Biochemist: The target is a DUF934 domain-containing protein: MPLLKDGKLVDDGWLQLDDDAVLPEAGAVVVSLARWQQDRDHLIARTGPVGVRLTADQTPGLIRADLDELALVALEFPAFTNGRAYSYARLLHRYGFAGEIRAVGNVLRDQYWNMQRCGFNALEIEAGETEADWVATVTHYSAPYQVAHDPALPVMSLRERRMAAAAQG

The starting minibinder is: SEEEIEEAAEKALKALKNAFEAAMKAVEELRRRGEDPEEVERARRAVLQAFFRVQVYLFMVRDDLMEEEERRRRQ

The predicted pose of the binder on its target:
């Protein structure tokens, strides 16, 4: 899977381990919450970092006591219109989690800048998206142009500001 | 109350989703009319950008209000 991290497309060094797969002796693995709960002690004892994947129905409170053992939390989006994971990323930050917070599932590269505001630092994007697609997105909507008072902002950015102001009421 | 905050957030998110769907239909209509494909894609990306900006803002506000309400309730 292509991974957006630190403003660049990079290769993913993490193995997404199926619930019924044999646990490798070493290496970076991401497991479901259920697998984590079942195999916690074995996962901690092995060589290599461990991450947990949470669905939109699994809040970070469920792993709060374990965060010091985890290097990554993957937050699933069942649809890009579902925003529960934004709150989960913010909650992980409030708990003091310093590892990778990764968006997975039904997500679009267009979410990257706004996801970073919630504490995400990585985004899995659909296969078939290229670095040229990412560069075009980043260059056009880079962080310097997200400030509401920049007069060079596109028309949609102005609509964005009006919608945000209305929501503050 | 926490119930009032959740209700307001759900209403705002529903309104946002409705506005997004209407804007995407307008973009699709431009495509059907044969407008310049590059301009149609630019419009589509602008709608997506606007949607995500407002969506994240609404969740941030909702979360901040819920945290404040939790603190009041525990005191």
């Amino acid at each position: 899977m292509p991974l957006l991290k630190d403003g660049k497309l990079v290769d993913d060094g993490w193995l997404q381990l199926d619930d019924d797969a044999v646990l490798p002796e070493a290496g970076a693995v991401v497991v479901s919450l259920a697998r984590w709960q079942q195999d916690r002690d074995h996962l901690i004892a092995r060589t290599g970092p461990v991450g947990v994947r949470l669905t939109a129905d699994q809040t970070p409170g469920l792993i709060r006591a374990d965060l010091d053992e985890l290097a990554l939390v993957a937050l699933e989006f069942p649809a890009f219109t579902n925003g529960r994971a934004y709150s989960y990323a913010r909650l992980l930050h409030r708990y003091g989690f310093a590892g990778e917070i990764r968006a997975v599932g039904n997500v679009l590269r267009d979410q990257y800048w706004n996801m970073q505001r919630c504490g995400f630092n990585a985004l899995e994007i659909e296969a078939g998206e290229t670095e040229a697609d990412w560069v075009a997105t980043v260059t056009h909507y880079s962080a310097p142009y997200q400030v509401a008072h920049d007069p060079a902002l596109p028309v949609m950015s102005l609509r964005e500001r009006r919608m945000a102001a209305a929501a503050q009421g | 109350s926490e119930e009032e905050i959740e209700e307001a957030a759900e209403k705002a998110l529903k309104a946002l989703k409705n506005a997004f769907e209407a804007a995407m239909k307008a973009v699709e209509e431009l495509r059907r009319r044969g407008e310049d494909p590059e301009e149609v894609e630019r419009a589509r990306r602008a709608v997506l950008q606007a949607f995500f900006r407002v969506q994240v803002y609404l969740f941030m506000v909702r979360d901040d209000l819920m945290e404040e309400e939790e603190r009041r309730r525990r005191q």

Structural biologist: All structures here are predicted, and every effect comes from comparing modelled interfaces, not from measurement.

Biochemist: What does L16I/D63Q do to the binder?

Structural biologist: Leu16 has no steady target contact, while Asp63 hydrogen-bonds to target Ser87 and forms a salt bridge with Arg90. Predicted binding is weaker. Gln63 rests against target Leu91 instead, and losing those polar links probably hurts.

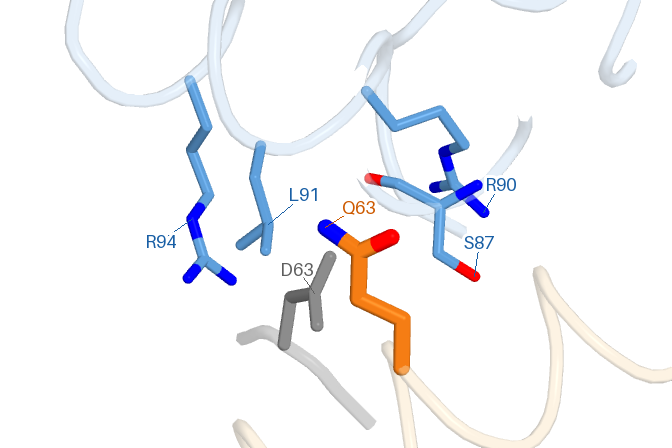
D63Q near target Ser87 and Arg90, with the old side chain gray, the new one orange and target residues blue. Throughout, dashed lines are the polar contacts of just the one model drawn; the description keeps to bonds found in a majority of the models.

Biochemist: And F52Y/F59L?

Structural biologist: Phe52 nestles among target Phe80, Leu108, Asp110 and Gln111, and Phe59 covers Gly83. Predicted binding is far weaker. No reliable pose emerges, so a poorly accommodated hydroxyl or a missing ring is only a guess.

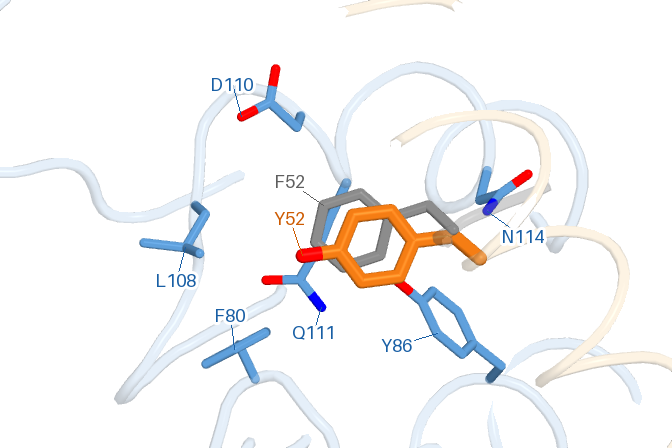
F52Y among target Phe80, Leu108, Asp110 and Gln111.

Biochemist: What about R45E/A50K?

Structural biologist: Arg45 pairs with target Asp110, while Ala50 has no regular partner. The mutant's predicted binding is weaker. Glu45 only grazes target Tyr141, and although Lys50 bridges to target Asp150, that apparently cannot offset reversing the charge near Asp110.

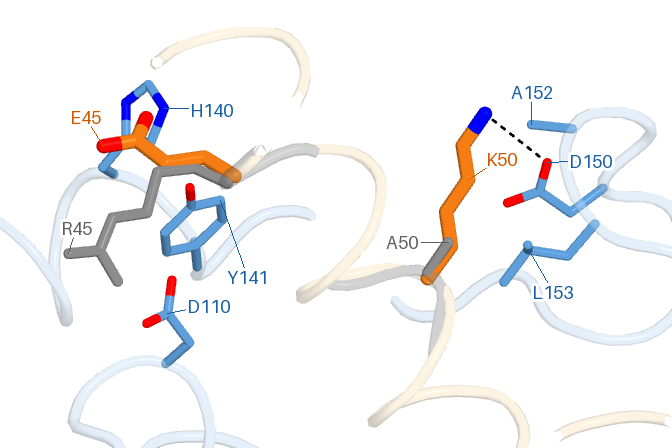
R45E/A50K near target Asp110, Tyr141 and Asp150, with the old binder overlaid on the new pose.

Biochemist: How does R45F fare alone?

Structural biologist: It removes the same salt bridge to target Asp110, and predicted binding weakens. Phe45 meets target Tyr141, and the binder shifts, losing contact with target Leu108. Binder Arg44 takes over the bridge, seemingly without making up the loss.

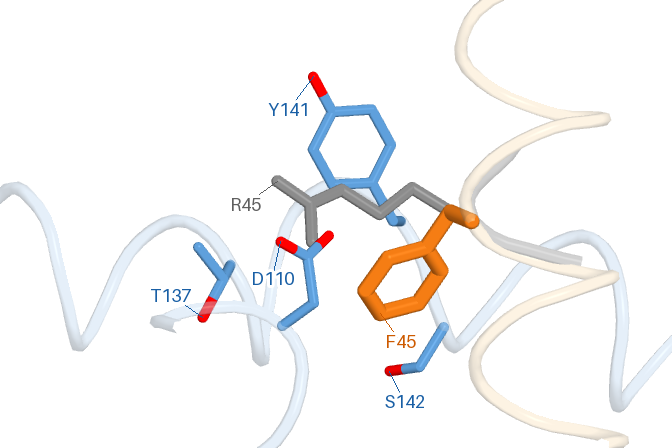
R45F near target Asp110 and Tyr141, with the old binder overlaid on the new pose.

Biochemist: And Y57F?

Structural biologist: Tyr57 makes no lasting target contact, and predicted binding is essentially unchanged. Phe57 makes none either, suggesting the hydroxyl matters little. The parent sequence stays.

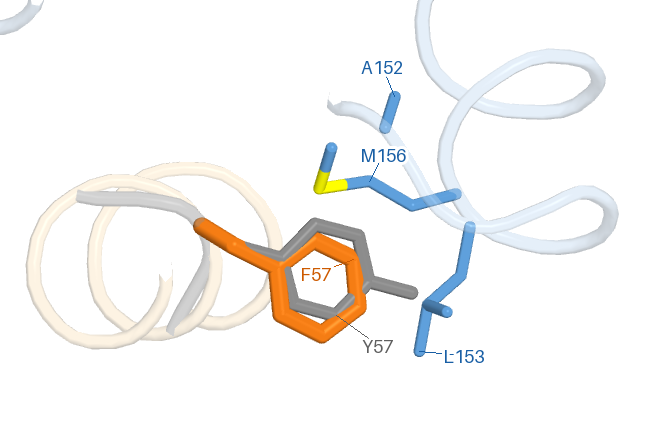
Y57F with target Ala152, Leu153 and Met156, the old binder overlaid on the new pose.

Biochemist: What about L48R/Q55L/Y57F?

Structural biologist: Leu48 touches target Leu108 and Asp110. Gln55 hydrogen-bonds to target Tyr86 and the backbone of Phe80 and Thr81. Predicted binding comes out weaker. Arg48 bridges to Asp110 while binder Arg45 lets go, and Leu55 touches target Gly83. Trading one bridge for another while losing hydrogen bonds may explain it.

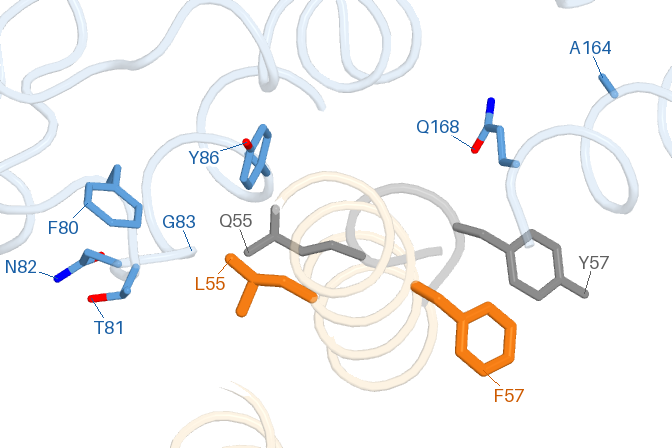
Q55L/Y57F with target Phe80, Thr81, Gly83 and Tyr86.

Biochemist: And F59W?

Structural biologist: Phe59 touches only target Gly83. Predicted binding is stronger, and this mutant becomes the parent sequence. Trp59 spans target Gly83, Arg84 and Ser87, so its larger ring probably covers that helix better. Binder Glu6 also gains a bridge to Arg84.

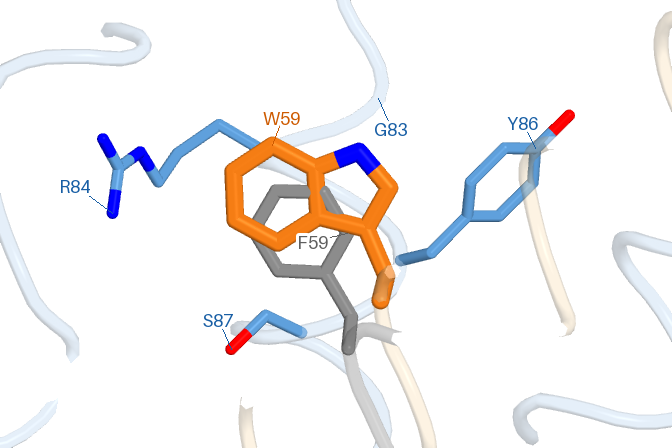
F59W beside target Gly83, Arg84 and Ser87.

Biochemist: What does R45F do on this background?

Structural biologist: The parent's Arg45 still pairs with target Asp110, and replacing it again gives weaker predicted binding. Phe45 meets target Tyr141, and the shifted binder loses its Glu6 bridge and Phe52's contact with target Leu108, which may contribute.

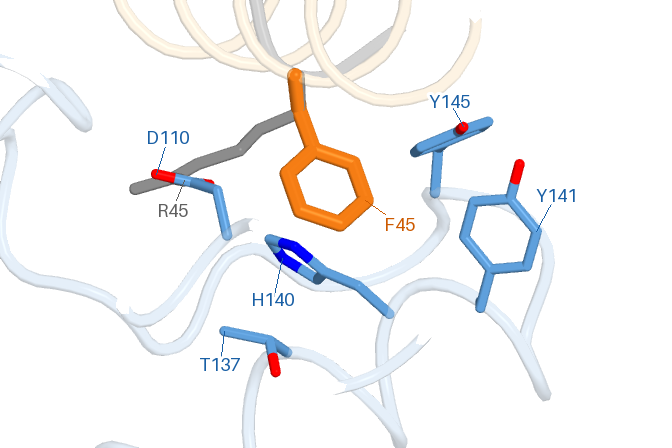
R45F near target Asp110, His140 and Tyr141, with the old binder overlaid on the new pose.

Biochemist: How about E6K/R53M/Q55I?

Structural biologist: Glu6 pairs with target Arg84, Arg53 brushes target Asn114, and Gln55 bonds to the target backbone. Predicted binding is much weaker, with no dependable pose. Charge repulsion and lost hydrogen bonds are plausible causes, but cannot be separated.

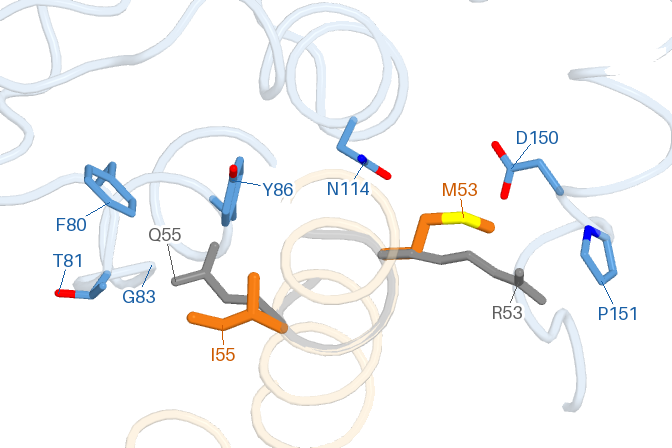
R53M/Q55I near target Phe80, Thr81 and Asn114, with the mutant overlaid on the earlier pose.

Biochemist: And E6R/D63G/D64G?

Structural biologist: Glu6 bridges to target Arg84, and both aspartates to target Arg90. The result is far weaker predicted binding. Arg6 and Gly64 have no steady partners, and Gly63 hardly reaches target Ser87. Lost charge pairing is a likely cause, and glycines may also loosen the helix.

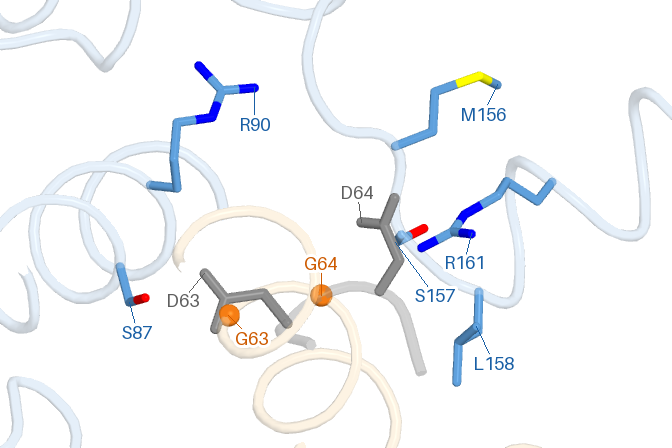
D63G/D64G near target Ser87 and Arg90.

Biochemist: What happens with R53G/W59F/M60S?

Structural biologist: Arg53 grazes target Asn114, Trp59 covers its helical patch, and Met60 lies against target Arg90. Predicted binding weakens. Phe59 misses target Ser87 and Ser60 scarcely reaches Arg90, so the smaller side chains probably leave the interface underfilled.

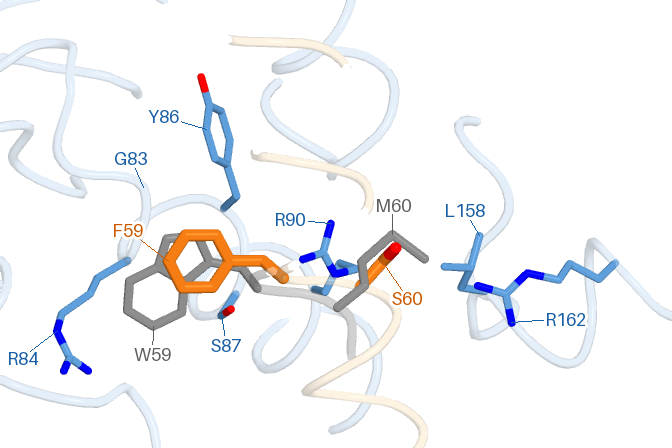
W59F/M60S beside target Gly83, Arg84, Ser87 and Arg90.

Biochemist: And A15E/L48R?

Structural biologist: Ala15 has no regular partner, while Leu48 leans on target Leu108 and Asp110. Here predicted binding is weaker. Glu15 gains no contact, and Arg48 takes the Asp110 bridge from binder Arg45, apparently sacrificing packing for no extra charge pairing.

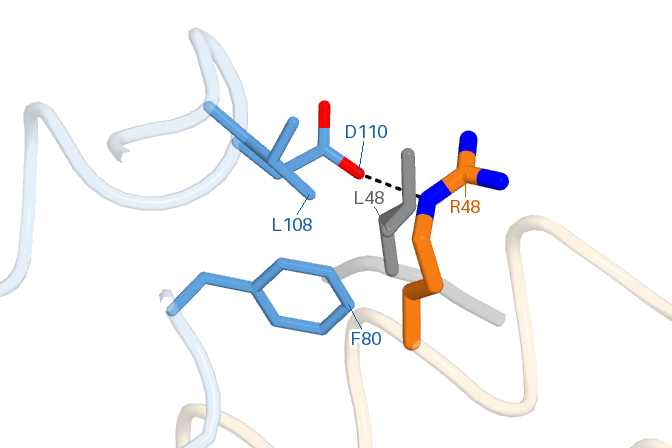
L48R near target Phe80, Leu108 and Asp110.

Biochemist: What about R45F/Q55L?

Structural biologist: Arg45 bridges to target Asp110, and Gln55 bonds to the backbone of target Phe80 and Thr81. Predicted binding is about the same, so the parent sequence stays. Phe45 settles against target Trp113, Thr137, His140 and Tyr141, and Leu55 against target Gly83 and Tyr86. New packing may balance the lost polar contacts.

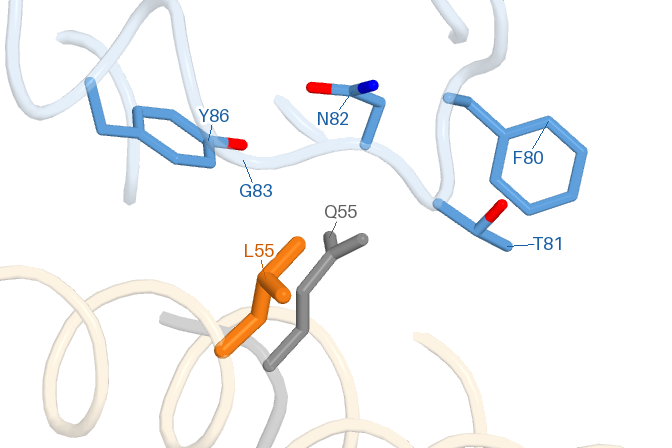
Q55L beside target Phe80, Thr81, Gly83 and Tyr86.

Biochemist: How does A15E/R45F fare?

Structural biologist: Ala15 makes no lasting contact, and Arg45 pairs with target Asp110. Predicted binding is weaker. Phe45 touches target Asp110 and Tyr141, but the shifted pose brings binder Glu41 near the like-charged Asp110 and separates binder Phe20 from target Phe80, both plausible costs.

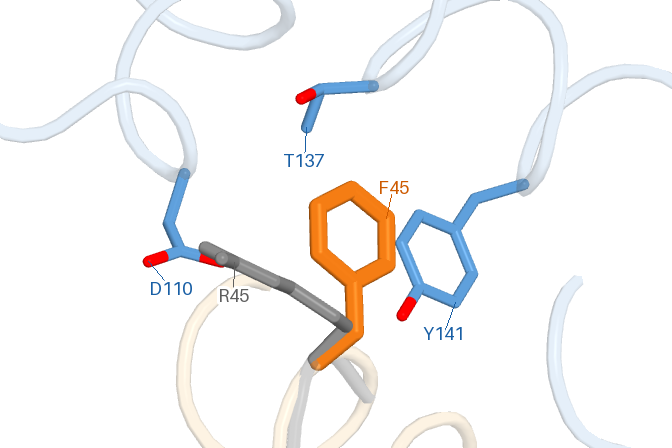
R45F near target Asp110, Thr137 and Tyr141, with the old binder overlaid on the new pose.

Biochemist: And L48R/F52L?

Structural biologist: Both old residues touch target Leu108 and Asp110, with Phe52 also reaching target Phe80 and Gln111. Predicted binding strengthens, so both mutations join F59W in the parent sequence. Arg48 again takes over the Asp110 bridge, but now also lies against target Phe80, as do binder Phe51 and Leu52. The smaller leucine may allow this arrangement, though its effect is not isolated.

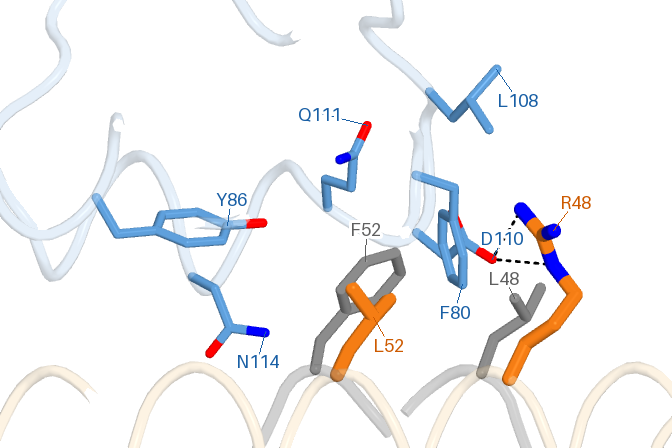
L48R/F52L among target Phe80, Leu108, Asp110 and Gln111.

Biochemist: What does K11R/R45F/V56I do?

Structural biologist: Lys11 and now Arg45 lack steady contacts, while Val56 touches target Tyr86 and Asn114. Predicted binding is stronger, and this becomes the parent sequence. Arg11 stays unengaged, Phe45 meets target Asp110 and His140, and Ile56 extends to target Cys118. Phenylalanine may fit now because position 45 has no bridge to lose, but no single mutation can take the credit.

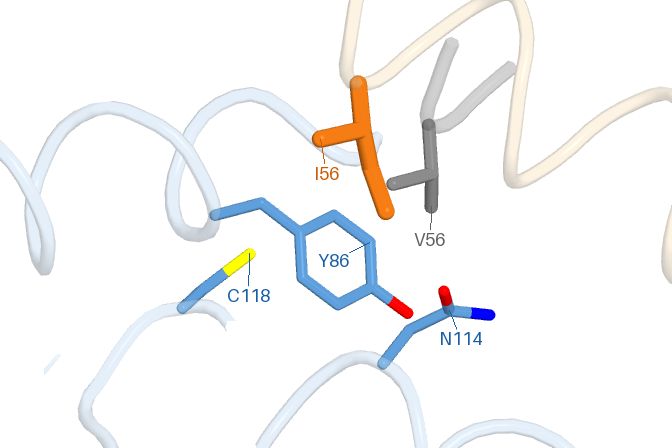
V56I beside target Tyr86, Asn114 and Cys118.

Biochemist: And R48A/I56E/D63N?

Structural biologist: Arg48 pairs with target Asp110, Ile56 sits against target Tyr86, Asn114 and Cys118, and Asp63 now bridges to target Arg84. Predicted binding becomes far weaker. Ala48 and Asn63 lose those bridges. Glu56 gains others with target Arg90 and Arg117, but perhaps pays for burying its charge.

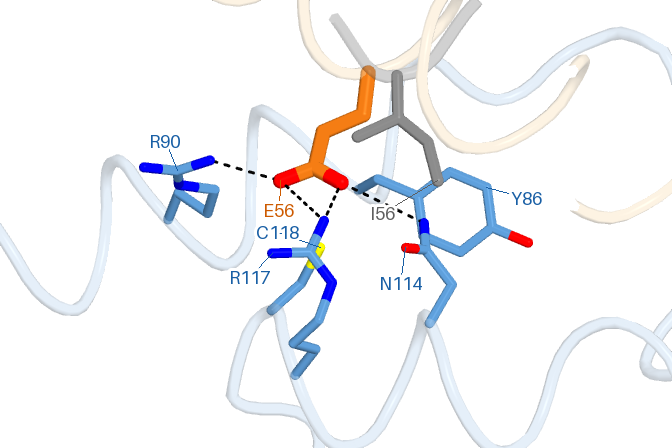
I56E among target Tyr86, Arg90, Asn114, Arg117 and Cys118.

Biochemist: How about F45T/R48P/Q49N?

Structural biologist: All three old residues contact target Asp110, with Phe45 also touching target His140 and Gln49 bonding to target Tyr141. Predicted binding is much weaker. Asn49 keeps Tyr141, but Thr45 loses contact, and Pro48 gives up the salt bridge and probably distorts the helix.

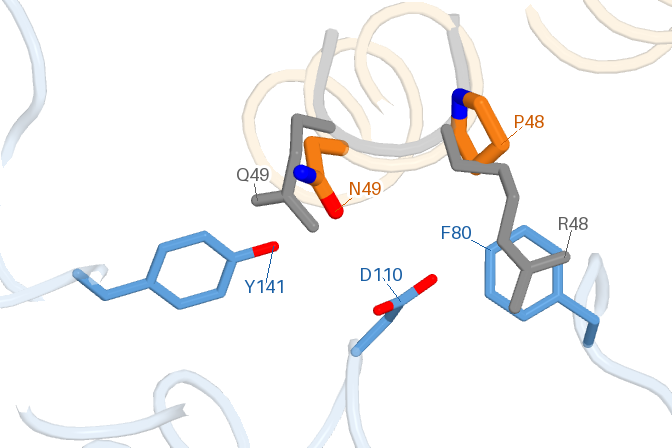
R48P/Q49N near target Phe80, Asp110 and Tyr141, with the old binder overlaid on the new pose.

Biochemist: Which design is best overall?

Structural biologist: K11R/R45F/L48R/F52L/V56I/F59W, with far stronger predicted binding than the start: SEEEIEEAAERALKALKNAFEAAMKAVEELRRRGEDPEEVERARFAVRQAFLRVQIYLWMVRDDLMEEEERRRRQ

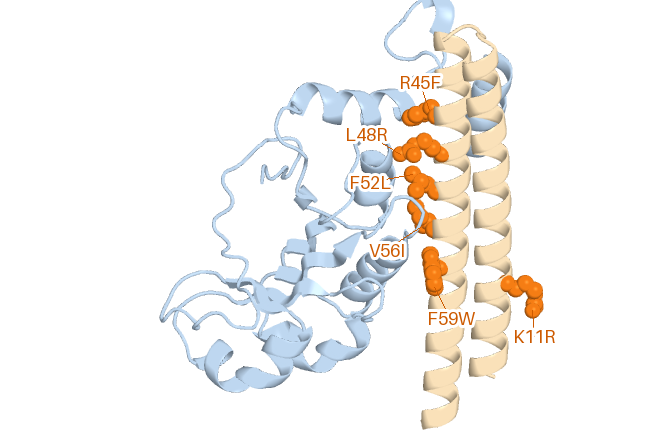
The final complex, with the target pale blue, the binder pale orange and side chains that differ from the start as orange spheres.

Biochemist: What does this target want from a binder?

Structural biologist: The predictions favor a helix with a hydrophobic middle and charged flanks. Binder Leu52 and Ile56 cover the patch around target Phe80, Tyr86 and Cys118, while tryptophan at 59 is the only predicted gain isolated by a single mutation. Binder Gln49 and Gln55 add hydrogen bonds to the target backbone.

On one flank, target Asp110 favors an arginine from binder position 45 or 48, with no sign of benefit from having both. With Arg48 and Leu52 in place, position 45 accommodates phenylalanine. On the other flank, binder Asp63, Asp64 and Glu67 complement target Arg84, Arg90 and Arg94.

The predictions disfavor mutants that strip those acids, shrink positions 59 and 60, put a charge at 56, or bring glycine or proline into the contact helix, although these warnings all rest on combined mutations.